# Fitting a nanobody to a HEPN domain protein

The target is a HEPN domain-containing protein from Gammaproteobacteria, possibly represented here by just one domain.

Target sequence: MSERGTGELILTLGEDFQRCYTNVLKDIEEGEKQEDGTTLADHEFNARQLVRAGFAYIEGVSFSLKVAAIDDAIDNGIELTQAEIDLAFEVSHQLNDKGEIVAVSAHINLTKNIKFAFNLYSKAHQLNKAFHAGGAWWGDFKKAIKIRDRLMHPRSPEDLDIEPSEVITVISAVRGFEALLTEYVEVKA

The site is mostly helical, with nonpolar side chains set among charged and polar ones. The binder is a nanobody.

Starting sequence: QVQLQESGGGLVQAGGSLRLSCAASGYTSSILNMGWYRQAPGKEREFVAAIFLLGSTNYADSVKGRFTISRDNAKNTVYLQMNSLKPEDTAVYYCAALTSFSRFSFDYWGQGTQVTVSS

The predicted pose of the binder on its target:
Amino acid sequence: MSERGTGELILTLGEDFQRCYTNVLKDIEEGEKQEDGTTLADHEFNARQLVRAGFAYIEGVSFSLKVAAIDDAIDNGIELTQAEIDLAFEVSHQLNDKGEIVAVSAHINLTKNIKFAFNLYSKAHQLNKAFHAGGAWWGDFKKAIKIRDRLMHPRSPEDLDIEPSEVITVISAVRGFEALLTEYVEVKA
Amino acid sequence: QVQLQESGGGLVQAGGSLRLSCAASGYTSSILNMGWYRQAPGKEREFVAAIFLLGSTNYADSVKGRFTISRDNAKNTVYLQMNSLKPEDTAVYYCAALTSFSRFSFDYWGQGTQVTVSS
């Protein structure tokens, strides 16, 4: 990690999302005024940027929770397994051509990584919370993942089209994610 | 470094209102959330309210519906509007800022402002 820590990372990602959110709200307001002709190309660009920024925020926060959980477990005297540490840093271990153990980057599925991040943070702070995939926001989040995947792996121009209902779904997912985050991160006596 | 300056405390009658302010200065570009905590004499410090980066809020059960936290991004300032105050709300109120999700690294705190609610 650079000297600029995860706090600066998360702030930047959150500000990027807020800027995109503001642009999308402006587009919605212009659409209401402009049943007489707003440019759709600009609106679709802003919607795609919102989706990208929203997931960058969620992924950055999830990683930062895992890093904080490692640090806080040490301060709380909570022992973590090597597997938990490796998953927190998103690494795995392999043998190189010389038979030596090396750490390599490991991809972790987003929904599994979120659940793990919140559970690890709860363990590190003895919150007695287990992540539960309930509530409307989790359903919206799973739909939002499909929207993100379509944008990141487009096969045709239509894959880049974002419907207004999809924008609402992504906003709901990001807002629900942060609301859940505030339940875990608050300082408890 | 982040510096936090509280203001707005004082003496108020039960049922009254106060608005606390907390202005952040210094390295404010690293602040993830800001919140209010309070400590009554002989008691442990307790959470009151927090507002997070995208505007999500959380409140202690004892203040829900009476207190409202808000943020003025242009002034790097958070507010705590306290309505329907009770003698039990008497405490020193501290502003706090988190610059990471770690609870044991660099949390920043103000000096505190006294709120006294008389019967």

Numbering is sequential along each chain and follows no antibody scheme. All structures and binding outcomes here come from computation, not measurement.

At the start, the binder's CDR1 loop lies near target G7, E8 and I10, while CDR2 gathers around target E178. CDR3 sets F101 among target V61, L65 and L181 and hydrogen-bonds to target D72. Each candidate is compared with the reference, the best design so far.

## 1. L32P and F52M

What happens when the binder takes L32P in CDR1 and F52M in CDR2?

The pair is predicted to be very helpful. Binder P32 touches target L11, where leucine touched G7 and I10, and binder M52 keeps phenylalanine's contacts with target E178, L181 and T182. The pose shifts: binder Y37 loses target V187, but binder I31 and N33 gain hydrogen bonds to target Q18 and Y57, respectively. Rigid proline and flexible methionine may let the loops settle better, though neither can be credited alone. This candidate becomes the reference.

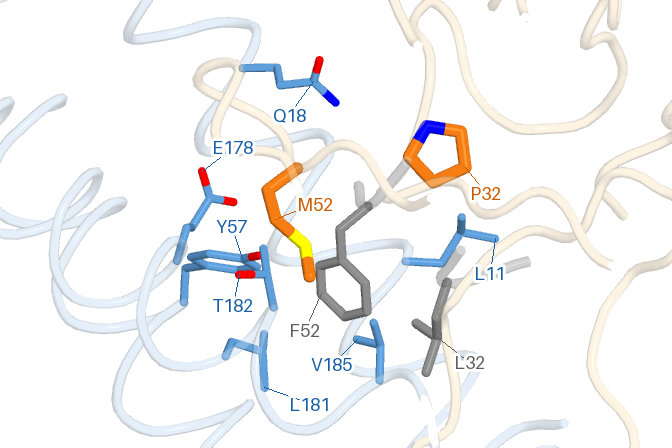
F52M and L32P are shown with old side chains gray, new ones orange, and target residues, including L11, E178 and L181, blue. Throughout, dashed lines are the polar contacts of just the one model drawn; only those that persist from model to model count as bonds in the text.

## 2. N33I and L53D

How does the binder fare with N33I and L53D?

These swaps are predicted to be very harmful. Binder I33 trades asparagine's hydrogen bond to target Y57 for contact with E178. In a different pose, binder D53 leaves leucine's place by target G14, Q18, Y57 and E178 to bond with Y21 and form a salt bridge with R175. That bridge apparently cannot repay the loss of the earlier arrangement.

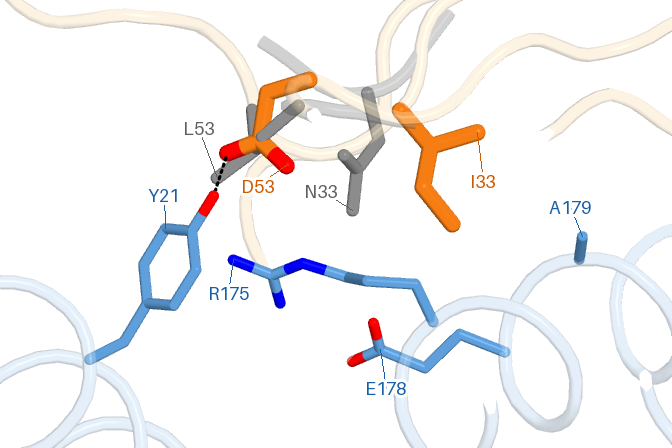
L53D and N33I appear near target Y21, R175 and E178, with the old binder laid onto the new pose.

## 3. M52F and F101L

What follows from combining M52F with F101L?

The combination is predicted to be strongly harmful. Binder F52 keeps methionine's partners and adds target V185. Binder L101 retains its backbone bond to target Y121 but exchanges packing against V61, Y121 and L181 for I10 and V185. The pose shifts, and the hydrogen bonds gained by binder I31 and N33 disappear. Leucine may fill the ring's space poorly, although M52F could also contribute.

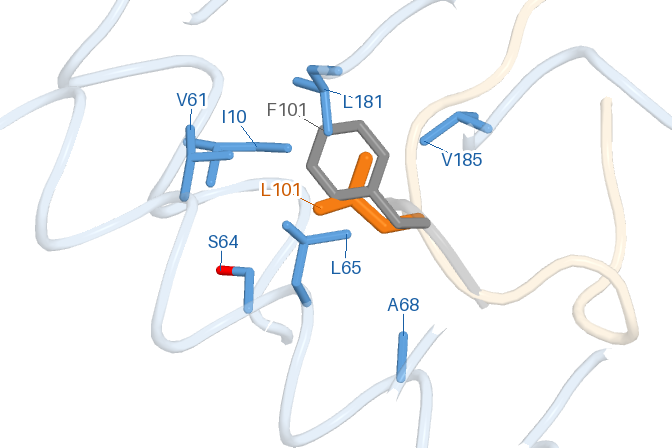
F101L is drawn among target I10, V61, L65 and L181.

## 4. P32Q and L53G

What is the effect of P32Q together with L53G?

It is predicted to be very harmful, and the binder cannot be placed reliably. In the reference, binder P32 touches target L11, and binder L53 lies against target G14, Q18, Y57 and E178. Removing proline and adding glycine both free the backbone, which may loosen the loops, but either swap's share is unknown.

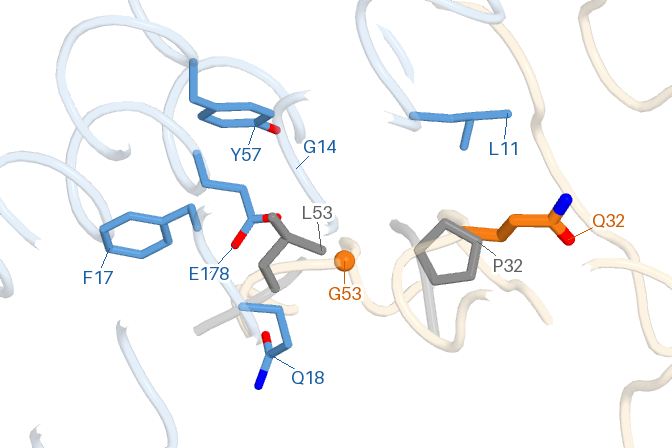
L53G and P32Q are shown with target L11, G14, Q18 and Y57.

## 5. S29E and F104R

Does adding charge through S29E and F104R matter?

The pair is predicted to be harmless but brings no gain, so the reference stays. Binder E29 loses serine's hydrogen bonds to target E15 and only grazes it. Binder R104 gives up the ring's contacts with target D72 and N76 but forms a salt bridge with D75. Arginine suits this acidic patch, and gains may offset losses.

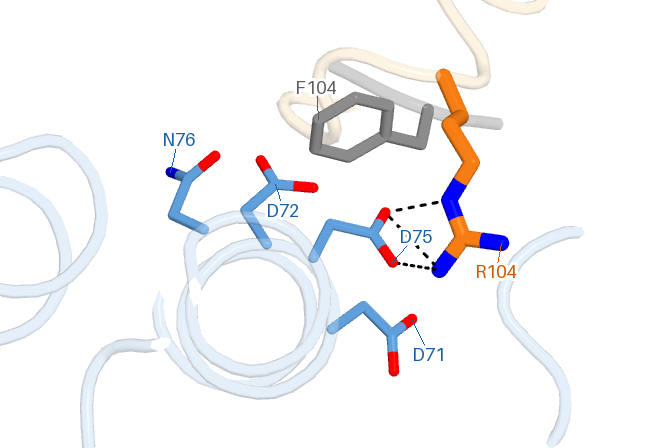
F104R appears beside target D72, D75 and N76.

## 6. L98I and S102Y

How does CDR3 take L98I and S102Y?

Together they are predicted to be severely harmful, leaving no dependable pose. In the reference, binder L98 rests against target V185 and K188, while binder S102 touches target A68 and hydrogen-bonds to D72 and K188. Tyrosine may be too bulky for serine's space, and isoleucine's branching near the backbone could also disturb the loop.

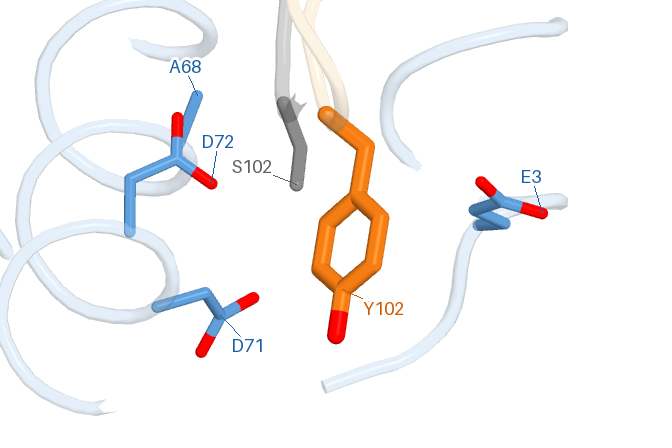
S102Y is drawn with target A68, D71 and D72.

## 7. S100T and F101L

What do the neighbouring swaps S100T and F101L do?

They are predicted to be very harmful. Binder T100 loses the backbone bond to target K188 and merely brushes nearby residues. Binder L101 again keeps its backbone bond to target Y121 while losing packing against V61, Y121 and L181. The recurring loss suggests that this patch prefers phenylalanine's broad ring, though neither candidate isolates F101L.

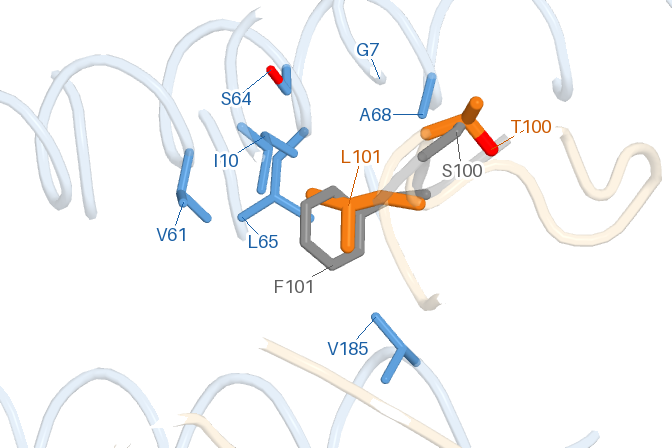
F101L and S100T are shown among target I10, V61, S64 and L65.

## 8. S30Q and L54G

Where do S30Q and L54G leave the design?

This pair is predicted to be highly harmful, with the binder's placement uncertain. In the reference, binder S30 hydrogen-bonds to target Q18, and binder L54 nestles against target F17, Y21, V174 and R175. Glycine has no side chain to cover that largely nonpolar patch, a plausible cost, though the longer glutamine may also fit poorly.

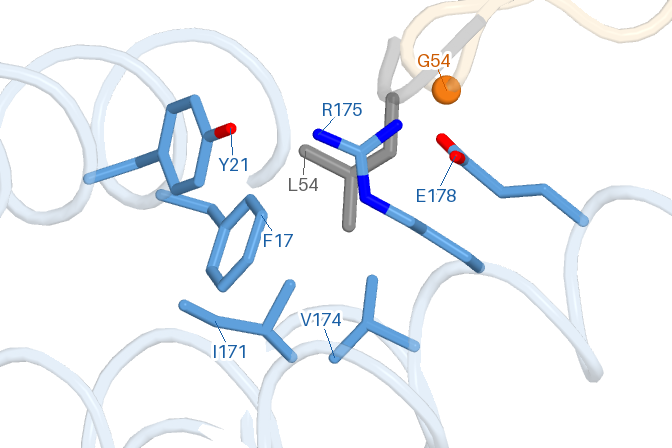
L54G appears with target F17, Y21, V174 and R175.

## 9. S100D and F106D

What comes of placing aspartates in CDR3 through S100D and F106D?

The swaps are predicted to be helpful. Binder D100 keeps serine's backbone bond to target K188, and binder position 106 has no steady contact before or after. Elsewhere, binder W109 gains contact with target K188, while binder R103 loses target H125. These contacts do not clearly explain the gain, although negative charge might complement the target's lysine. Both swaps carry forward into the new reference.

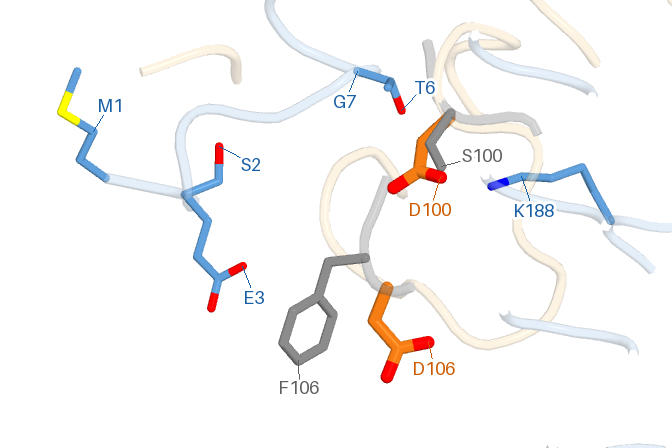
S100D and F106D are drawn with target S2, T6 and K188.

## 10. L53Q and S56D

How does a more polar CDR2, with L53Q and S56D, compare?

The change is predicted to be very harmful. Binder Q53 reaches target L11 and keeps G14, but loses Q18, Y57 and E178. Binder D56 replaces serine's bond to the backbone of target R175 with a salt bridge to that residue, yet also sits close to the negative E178. Repulsion there may outweigh the bridge, and binder T28 and S29 lose hydrogen bonds as well.

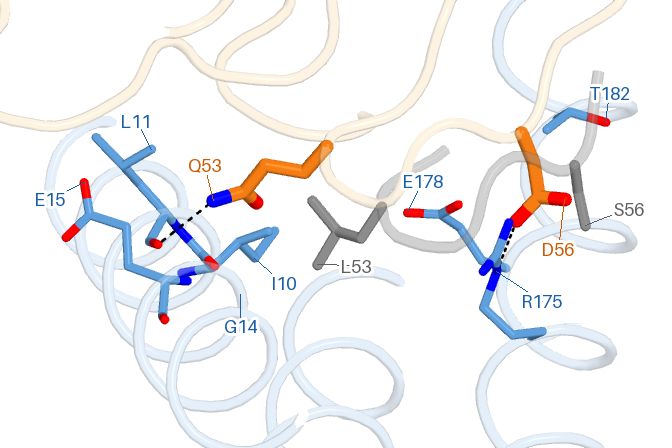
L53Q and S56D are shown near target L11, G14, R175 and E178.

## 11. L54R and R103W

What happens with L54R and R103W?

The pair is predicted to be strongly harmful, and no trustworthy pose emerges. Arginine would bring positive charge to where binder L54 meets target F17, Y21, V174 and the positive R175, a likely mismatch. Binder R103 bonds to target D72 through its backbone, which tryptophan could also do, though its bulk might interfere.

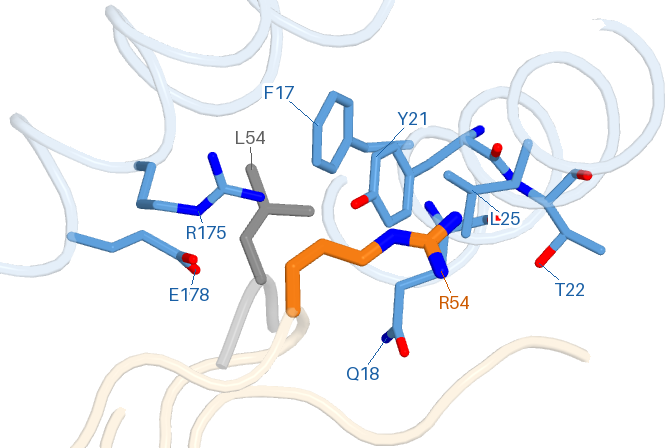
L54R appears near target F17, Y21 and R175, with the variant laid onto the earlier design's pose.

## 12. M52E and F104R

What does pairing M52E with F104R produce?

The result is predicted to be very harmful, with no reliable pose. In the reference, binder M52 lies against target E178, L181 and T182, and binder F104 against target D72 and D75. Since candidate 5 tolerates F104R, suspicion falls on M52E, which would put a negative charge beside a target glutamate and leucine.

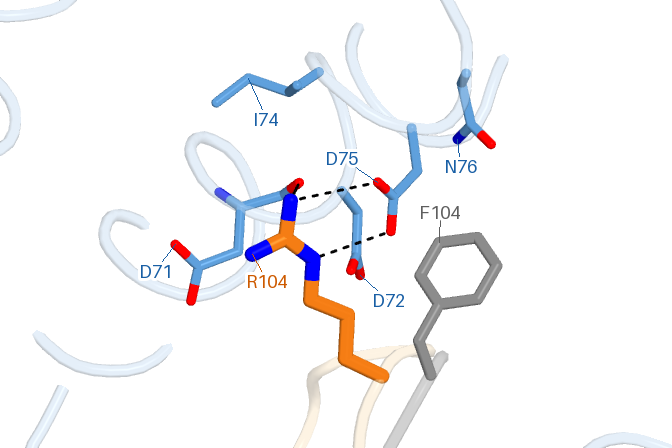
F104R is drawn beside target D71, D72 and D75.

## 13. T28W and M52H

How do the rings introduced by T28W and M52H affect the binder?

They are predicted to be severely harmful, and the pose is left unresolved. Tryptophan would remove the hydroxyl of binder T28, which hydrogen-bonds to target E15. Histidine, stiffer and more polar than binder M52, may fit poorly against target E178, L181 and T182. Either could be responsible.

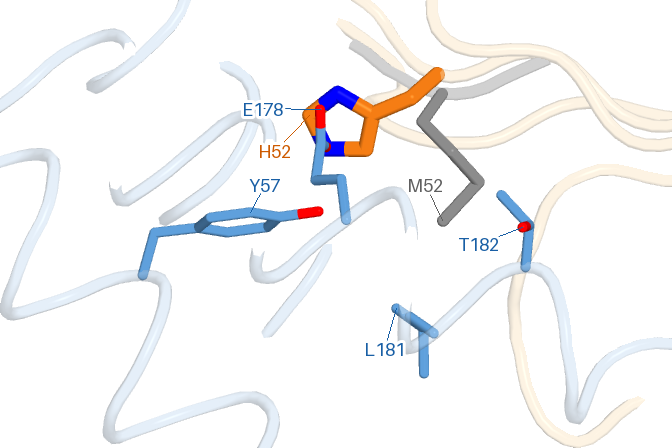
M52H is shown near target E178, L181 and T182, with the variant laid onto the earlier design's pose.

## 14. S29H and L53G

What happens when L53G comes with S29H?

This pair is predicted to be harmless, about level with the reference, which stays. Binder H29 gives up hydrogen bonds to target E15 and R19 but still touches R19. Binder G53 loses leucine's packing, yet its backbone keeps the bond to target E178 and adds another to Q18. Backbone bonding may therefore matter more here than the side chain, which points toward P32Q, or the combination, as the trouble in candidate 4.

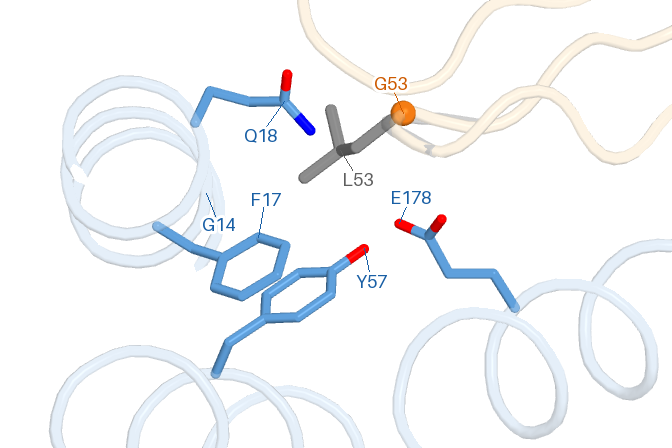
L53G appears among target G14, Q18, Y57 and E178.

## 15. D100N and R103Y

What is the effect of removing charges through D100N and R103Y?

The swaps are predicted to be harmful. Binder N100 and Y103 keep their backbone bonds to target K188 and D72, respectively, and the tyrosine adds contact with target A189. Farther away, binder T28, S29 and I31 lose hydrogen bonds to target E15 or Q18. Those losses or the altered charges may matter, since the local contacts do not explain the decline.

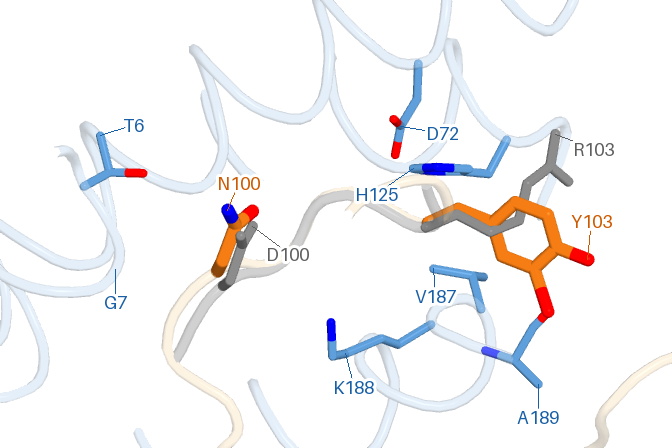
R103Y and D100N are drawn with target D72, K188 and A189.

## The best design and what the target favors

Candidate 9 is the best overall. It carries L32P, F52M, S100D and F106D, and is predicted to bind far better than the start, with a confidently modelled interface.

Final sequence: QVQLQESGGGLVQAGGSLRLSCAASGYTSSIPNMGWYRQAPGKEREFVAAIMLLGSTNYADSVKGRFTISRDNAKNTVYLQMNSLKPEDTAVYYCAALTDFSRFSDDYWGQGTQVTVSS

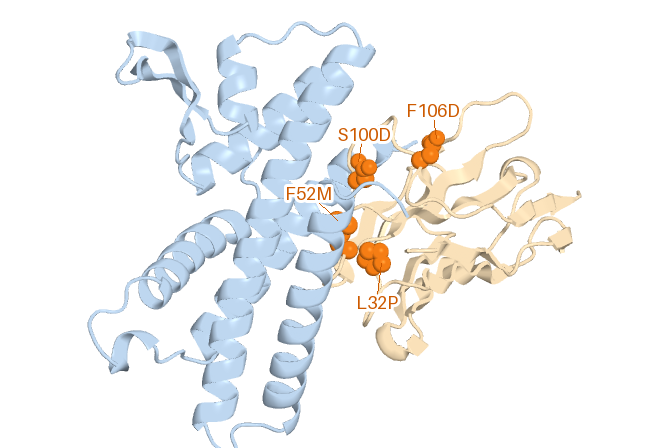
The whole final complex shows the target in pale blue, the binder in pale orange, and side chains that differ from the start as orange spheres.

Because the swaps come in pairs, preferences at single positions are inferences. The predictions favor nonpolar anchors: aromatic binder F101 against target V61, L65, Y121 and L181, aliphatic binder L54 against target F17, Y21 and V174, and flexible binder M52 against target L181 and T182, accompanied by binder P32 at target L11.

Around these anchors, they favor compact polar side chains, with binder T28, S30, N33 and S102 hydrogen-bonding to target E15, Q18, Y57 and D72, respectively. They also favor CDR2 backbone bonds to target E178 and paired aspartates at binder positions 100 and 106. In the pairs tried, the binder tolerates glutamate or histidine at 29, glycine at 53 and arginine at 104.

The predictions argue against shrinking binder F101, stripping or charging binder L54, crowding binder position 102, putting aspartate or glutamine at binder position 53, and bringing acidic side chains close to target E178, even when a salt bridge comes with them.